# Substitutions in a minibinder against a UspA domain-containing protein

The target was a UspA domain-containing protein.

Target sequence: MFETVVIATDGSESAGRAVTAALDLADRFDAAVHALYVVEEDDVAAAPEDVRDRLRSSLEESGEAAVESVQAVDESVTTAVREGQPTKEIQRYADDHDADLVATGTRGRHGEYRFVLGSVAEALVRNLSVPVLTVRQLNEAAD

Starting binder sequence: HLYVSAPVTLIGPDIFLVQIYVYDDDTGKLGWIEMYNATAFQADAVLRAMADILGQNIDIDRDDKRKTFKVRIYN

Structure prediction before any mutation:
Amino acid sequence: MFETVVIATDGSESAGRAVTAALDLADRFDAAVHALYVVEEDDVAAAPEDVRDRLRSSLEESGEAAVESVQAVDESVTTAVREGQPTKEIQRYADDHDADLVATGTRGRHGEYRFVLGSVAEALVRNLSVPVLTVRQLNEAAD
Amino acid sequence: HLYVSAPVTLIGPDIFLVQIYVYDDDTGKLGWIEMYNATAFQADAVLRAMADILGQNIDIDRDDKRKTFKVRIYN
Repeated sequence: MFETVVIATDGSESAGRAVTAALDLADRFDAAVHALYVVEEDDVAAAPEDVRDRLRSSLEESGEAAVESVQAVDESVTTAVREGQPTKEIQRYADDHDADLVATGTRGRHGEYRFVLGSVAEALVRNLSVPVLTVRQLNEAAD
Repeated sequence: HLYVSAPVTLIGPDIFLVQIYVYDDDTGKLGWIEMYNATAFQADAVLRAMADILGQNIDIDRDDKRKTFKVRIYN
């Protein structure tokens, strides 16, 4: 049924819920798991030129921490950090590894309990030919 | 105690959205899992896997001709 799952994580709490659900499902299907973080190139480009390299390195460090936290739950997880447009990089990674399920988090607005499908998740649903899994939670206190 | 509801919606040619709503009355937490772009077989498999993960029983009445799922998840 599912043989390869890509979990696109940004290290957030919302992504953490998607990680947990995706890992539980992958275990039930004996699927291989990849944890992927994408440094968004527009975030880097928006910074003043003289701090871009420091920002990129900081985001890469955060990305490594995010994917390693998934691997801490299941050591067999393959981790990856990429840079680019998140939807494009997730799609390319999934295609390169023949993924048959992509899991991604959603984000509520700061300080509000409301579910908004994030622009990345919406774009993945529109553009991928494979299932996209998201996990949402209400009644969680704001961070 | 968990209260689980799992509507399945046809969203394209043989493509389904699976939504699994979980309310835990011990913690007051409500969450849901959504899977977009699922085939009927994938939807069926995910529903059964999630019920098992949640420790729930599941009955699925699937009509492939009408492209409908009637799903009951219970203790």

All structures and outcomes described here were computed, not measured in an assay.

## Round 1: N37→L

The binder with N37→L was predicted to bind far less avidly than the starting design, which remained the reference (the best design so far). N37, on binder strand 4, had hydrogen-bonded to the backbone of target V125 and L128. The variant could not be placed reliably on the target, probably because leucine, although similar in size, lacks the amide that made those bonds.

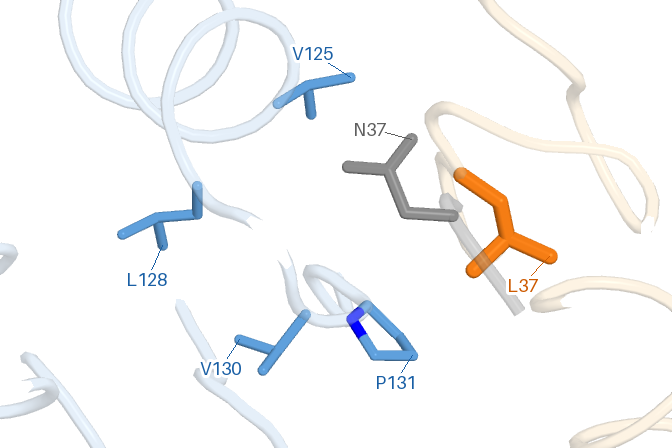
N37→L near target V125, L128, V130 and P131, with the old side chain gray, the new one orange and target residues blue. Here and below, any dashes link polar atoms that lie close in one sampled model; the description keeps to bonds found in a majority of the models.

## Round 2: I53→D

There was reason to expect that I53→D weakened binding, and it was not kept. On binder helix 1, I53 had rested against target D24 and R28. Aspartate formed a salt bridge with that arginine but brought its negative charge close to target D24, while binder A49 lost contact with target F29. Repulsion and lost packing plausibly outweighed the new bridge.

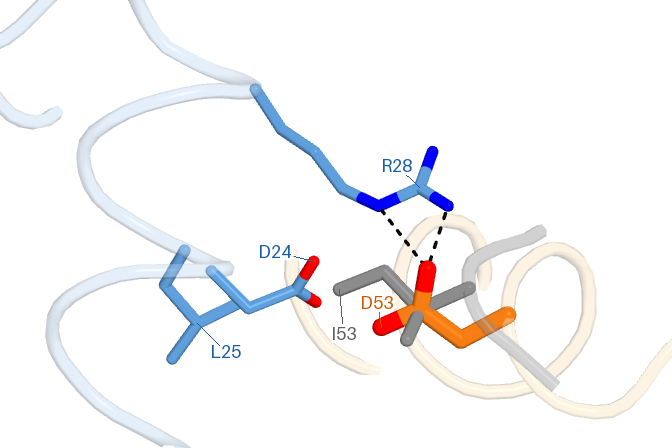
I53→D with target D24, L25 and R28.

## Round 3: G31→N and M50→F

The variant with G31→N and M50→F showed better predicted binding and became the reference. On strand 4, G31 had only grazed target R136 and Q137, whereas asparagine hydrogen-bonded to the latter. On helix 1, phenylalanine kept methionine's contact with target L25 and also reached target A21, suggesting fuller coverage of this nonpolar patch. Binder K29 gained contact with target Q137. Neither substitution was tested alone.

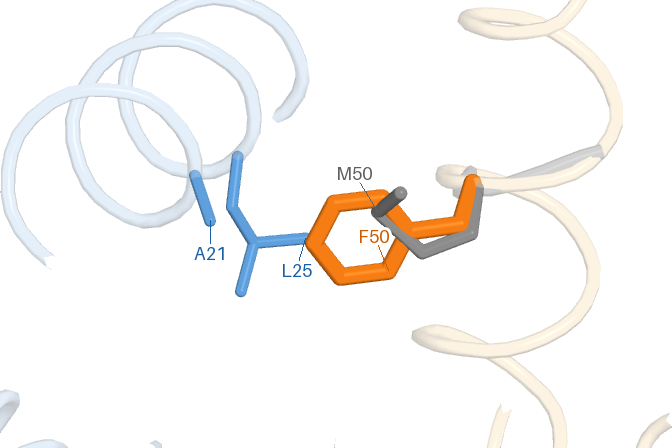
M50→F with target A21 and L25.

## Round 4: Y36→G

The binder with Y36→G was expected to bind less avidly than the new reference and was set aside. This strand position kept its backbone hydrogen bond with target V132, but the ring's packing against target L117 and V125 disappeared. Binder M35 also lost contact with target F2, L101 and L133. A new hydrogen bond from binder N37 to the backbone of target V130 apparently could not compensate.

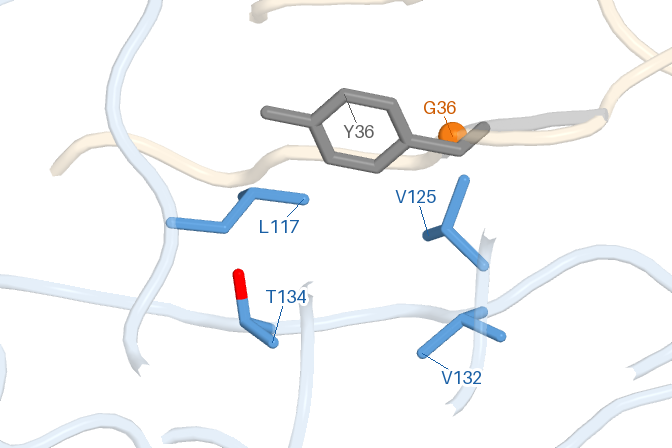
Y36→G with target L117, V125, V132 and T134.

## Round 5: K29→E and W32→P

Together, K29→E and W32→P were expected to make binding neither stronger nor weaker, so the reference stood. On strand 4, glutamate gave up lysine's contact with target Q137 and only brushed target N139; binder N31 also lost its hydrogen bond. Proline retained tryptophan's packing and backbone bond with target R136 and added contact with target L138. Although proline often disrupts strands, its carbonyl can still accept a hydrogen bond, which may explain the tolerance.

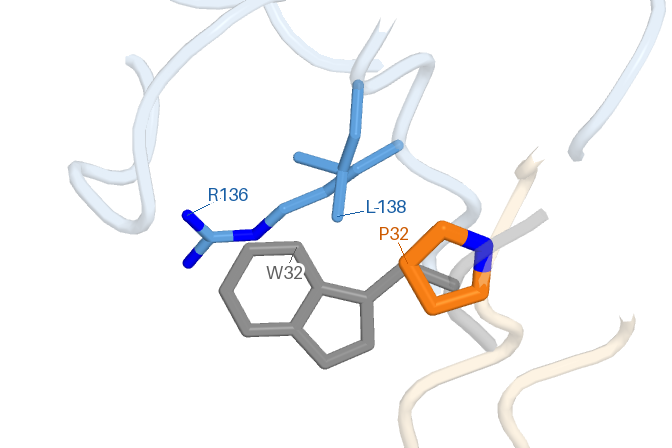
W32→P with target R136 and L138.

## Round 6: A45→I and F50→W

The variant with A45→I and F50→W, both on helix 1, showed essentially unchanged predicted binding and was not adopted. Binder position 45 stayed against target F29 while exchanging target M1 for F2. Tryptophan met target A21 and L25, as phenylalanine had, so the larger ring seemed to fit without finding new partners.

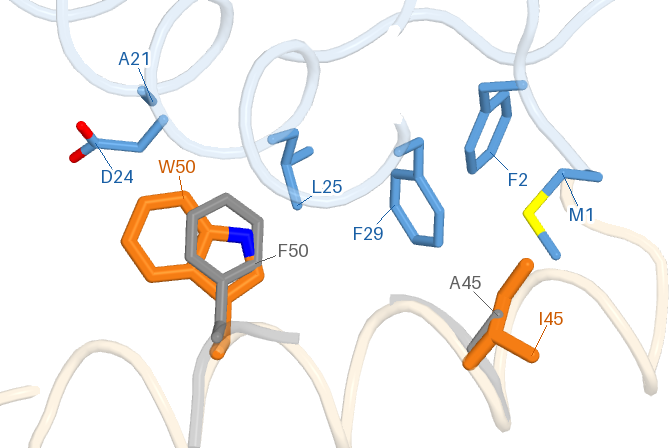
A45→I and F50→W with target M1, F2, A21, D24, L25 and F29.

## Round 7: N37→Y and A49→L

The binder with N37→Y and A49→L was predicted to bind far less avidly than the reference and was discarded. Previously, binder N37 had bonded to the backbone of target V125 and L128, and helix residue A49 had touched target F29. No dependable complex emerged. Loss of the amide was a likely cause given round 1, although A49→L may have contributed.

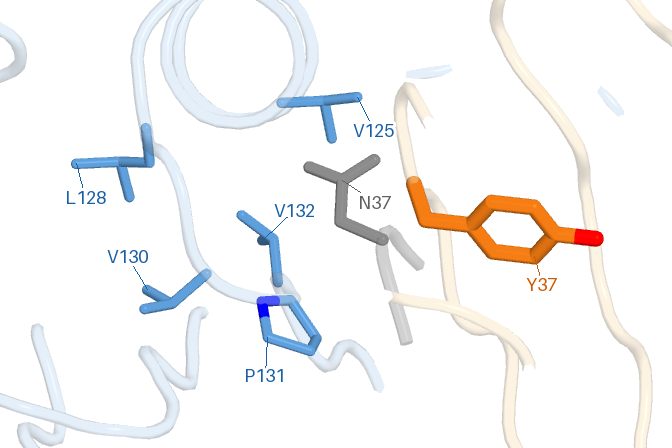
N37→Y with target V125, L128, V130, P131 and V132.

## Round 8: N37→I

There was reason to expect much weaker binding with N37→I, and the reference was retained. The variant's position on the target was uncertain. Isoleucine generally suits β-strands, but its hydrocarbon side chain cannot replace asparagine's hydrogen bonds to the target backbone, which presumably mattered more.

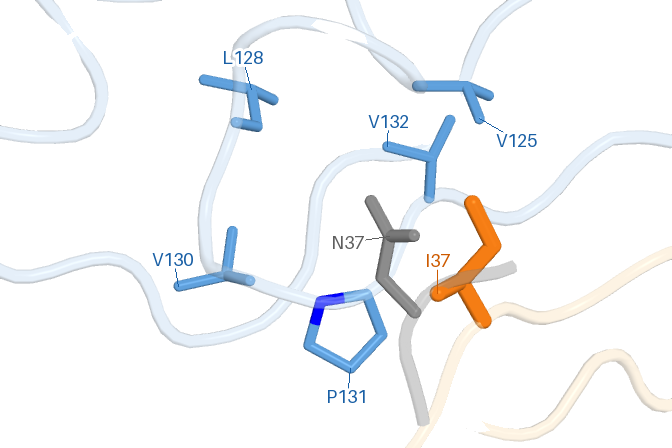
N37→I, laid onto the earlier design's pose, with target V125, L128, V130, P131 and V132.

## Round 9: D52→M

The D52→M variant showed about the same computed binding as the reference and was not carried forward. On helix 1, D52 had both lain against target R28 and formed a salt bridge with it. Methionine preserved only the packing, suggesting that the charge pair added little or that contact with arginine's aliphatic stem could replace it.

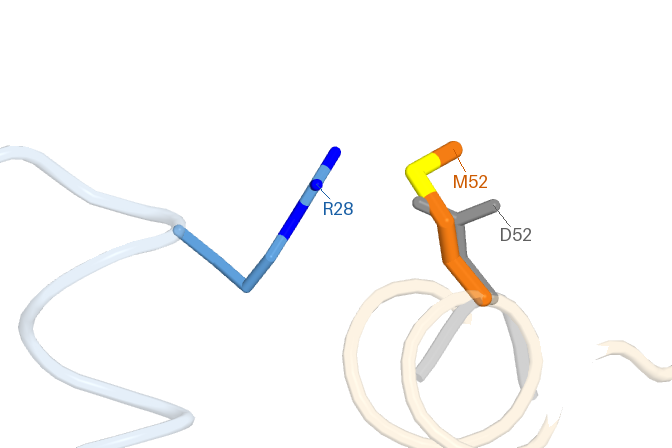
D52→M with target R28.

## Round 10: K29→G and F41→Y

The binder with K29→G and F41→Y was expected to bind about as avidly as the reference, which stayed in place. Unlike lysine, which had touched target Q137, glycine had no persistent partner, and binder N31 lost its hydrogen bond to that glutamine. On helix 1, tyrosine met target M1 just as phenylalanine had. The contacts with target Q137 thus appeared dispensable.

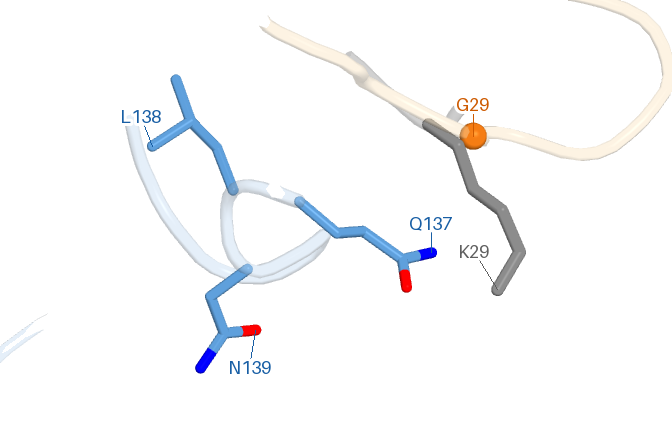
K29→G with target Q137, L138 and N139.

## Round 11: E34→T and D52→W

The predictions suggested that E34→T with D52→W made binding neither stronger nor weaker, and neither was kept. Threonine maintained the strand's backbone bond with target T134, while tryptophan lay against target R28 without the former salt bridge. Binder I33 and Y36 gained contacts with target L133 and V132, respectively, and binder V46 lost target F2. These changes may have balanced out.

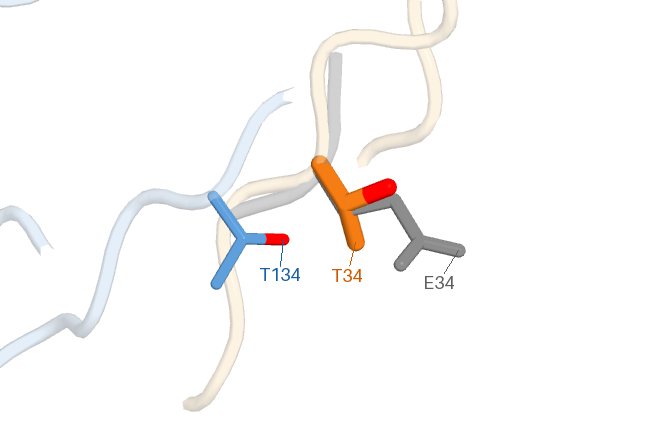
E34→T with target T134.

## Round 12: K29→H and Y36→V

The variant with K29→H and Y36→V showed poorer predicted binding and was dropped. Histidine stayed against target Q137, which binder N31 now touched without a hydrogen bond. Valine kept the backbone bond with target V132 and the contact with target V125 but no longer reached target L117. Read alongside round 4, this pointed to the missing ring, although the two substitutions were not separated.

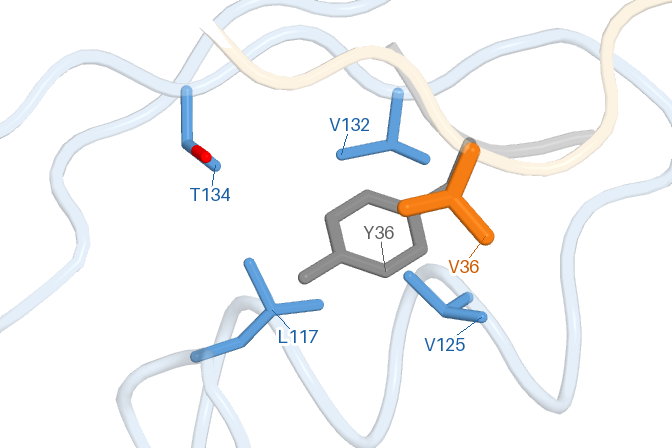
Y36→V with target L117, V125, V132 and T134.

## Round 13: N37→Q

The binder with N37→Q was predicted to bind far less avidly than the reference and was rejected. Glutamine carries the same amide that had bonded to the backbone of target V125 and L128, one methylene farther out, yet it yielded no reliable binding mode. The site therefore seemed to require a particular reach as well as hydrogen-bonding chemistry.

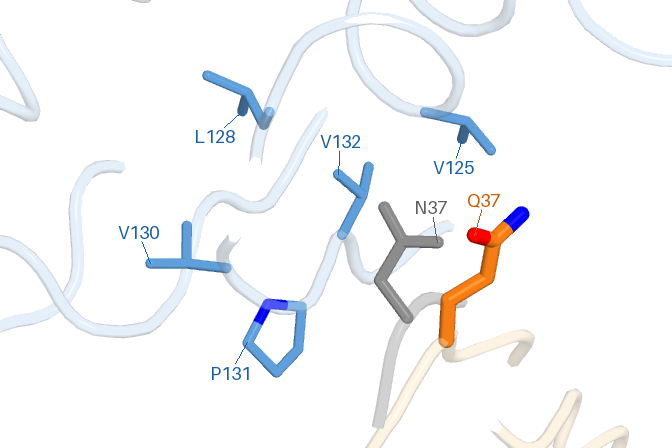
N37→Q, superimposed on the earlier design's pose, with target V125, L128, V130, P131 and V132.

## Round 14: N37→V and A49→Y

There was reason to expect that N37→V with A49→Y greatly weakened binding, so the reference stood. Valine removed the amide that had engaged the target backbone, and tyrosine added bulk where alanine had met target F29. The complex was too uncertain to assign new contacts. Because replacing binder N37 alone had been similarly damaging, the effect of A49→Y could not be judged.

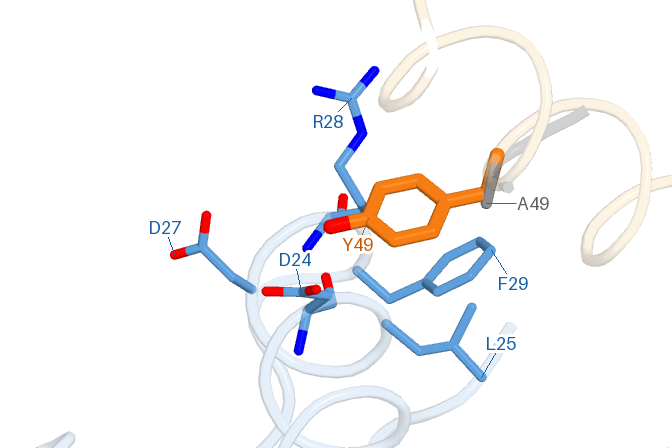
A49→Y, laid onto the earlier design's pose, with target D24, L25, D27, R28 and F29.

## Round 15: M35→E and Q42→R

The variant with M35→E and Q42→R showed much poorer predicted binding and was not retained. On strand 4, M35 had sat among target F2, L101, P131 and L133; on helix 1, Q42 had touched target M1, F2 and P131. The variant had no well-defined placement. Burying charges against this largely nonpolar surface was probably costly, but either substitution, or both, could have been responsible.

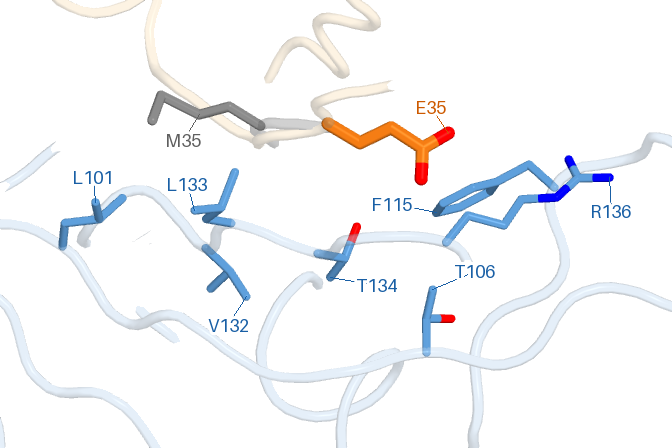
M35→E with target L101, T106, F115, V132, L133, T134 and R136.

## Round 16: A45→V and F50→M

The binder with A45→V and F50→M was expected to bind less avidly than the reference and was set aside. Valine kept contact with target F29 but lost target M1, and the restored methionine touched target L25 without reaching target A21. Binder M35 also lost its packing with target F2, L101 and L133. This was consistent with a preference for an aromatic residue at binder position 50, though A45→V may have shared the cost.

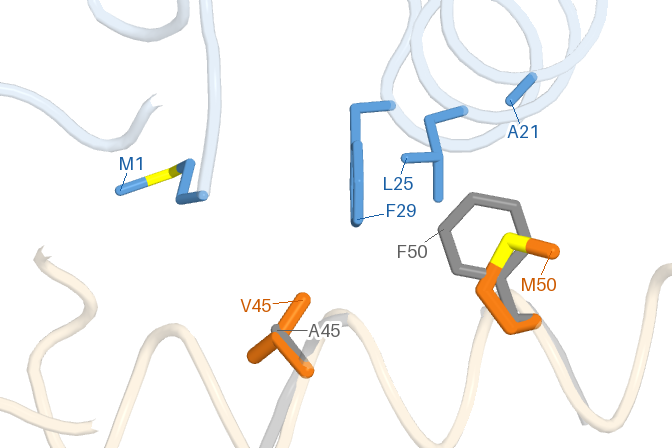
A45→V and F50→M with target M1, A21, L25 and F29.

## Round 17: N31→E

N31→E was expected to make binding neither stronger nor weaker, and the reference kept asparagine. Glutamate exchanged the hydrogen bond to target Q137 for packing against target V135. Binder K29 and Y36 lost their contacts with target Q137 and L117, respectively. Neither the hydrogen bond nor the contact with target L117 therefore seemed essential in itself.

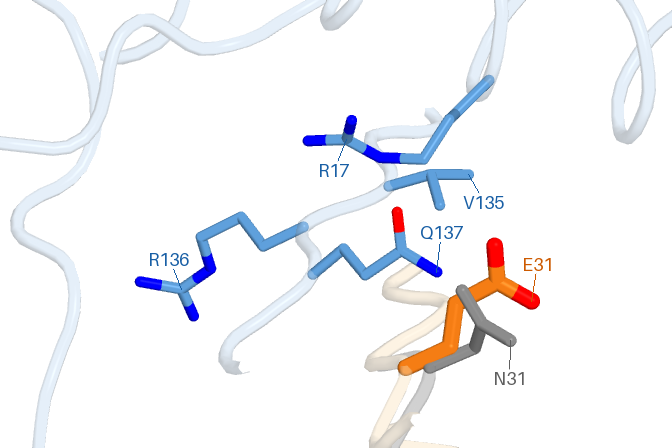
N31→E with target R17, V135, R136 and Q137.

## Round 18: M35→V

The M35→V variant showed better predicted binding and became the reference. Methionine had touched target F2, L101, P131 and L133, whereas valine touched only the last, which binder F50 now reached as well. The contacts alone did not explain the gain. Possibly the compact, β-branched valine steadied strand 4 and left room for the phenylalanine ring.

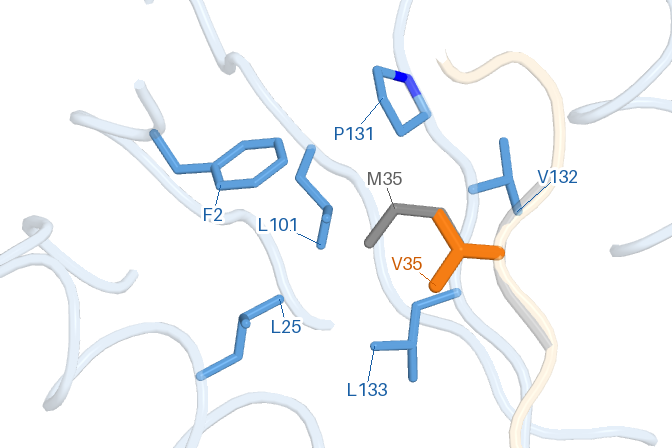
M35→V with target F2, L25, L101, P131, V132 and L133.

## Round 19: N31→Y and Q42→E

The binder with N31→Y and Q42→E was predicted to bind about as avidly as the new reference and did not replace it. Tyrosine leaned on target Q137 instead of hydrogen-bonding to it. Glutamate kept glutamine's contacts with target F2 and P131 and added target M1, so a charge at binder position 42 was not necessarily harmful. The backbone of binder G28 and L30 gained hydrogen bonds to target N139, while binder A49 lost contact with target R28.

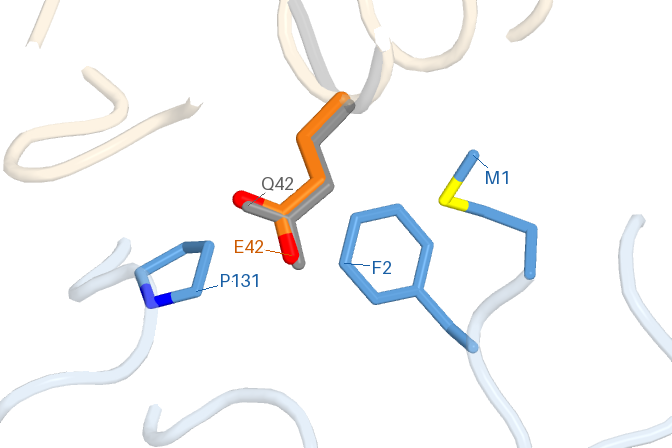
Q42→E with target M1, F2 and P131.

## The final design

The best design overall came from round 18 and carried G31→N, M35→V and M50→F. It was predicted to bind far better than the starting design, and its interface was modelled with confidence.

Final binder sequence: HLYVSAPVTLIGPDIFLVQIYVYDDDTGKLNWIEVYNATAFQADAVLRAFADILGQNIDIDRDDKRKTFKVRIYN

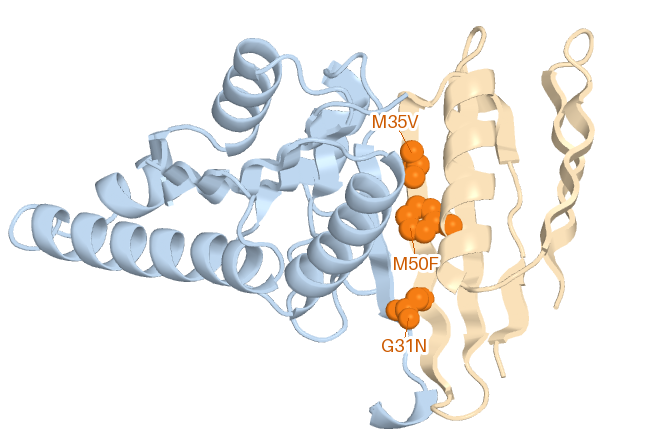
The whole final complex, with the target pale blue, the binder pale orange and the side chains introduced by G31→N, M35→V and M50→F as orange spheres.

## What the predictions favored

The predictions favored a binder strand paired with the target's own, with backbone hydrogen bonds joining binder positions 30, 32, 34 and 36 to target L138, R136, T134 and V132. The clearest side-chain preference was for asparagine at binder position 37, bonded to the backbone of target V125 and L128. Beside it, the binder did best with tyrosine at 36, covering target L117 and V125, and a compact hydrophobic residue at 35, against target L133.

On the binder helix, the paired substitutions suggested an aromatic residue at 50, facing target A21 and L25, and isoleucine was preferred to aspartate at 53. Binder positions 29, 31, 32, 34, 41 and 52 appeared more permissive, although most were varied only in pairs.

The changes to avoid in the binder were replacing N37, even with glutamine, shrinking Y36, placing an acidic residue beside target D24, and combining glutamate at 35 with arginine at 42 against the nonpolar surface around target F2 and P131.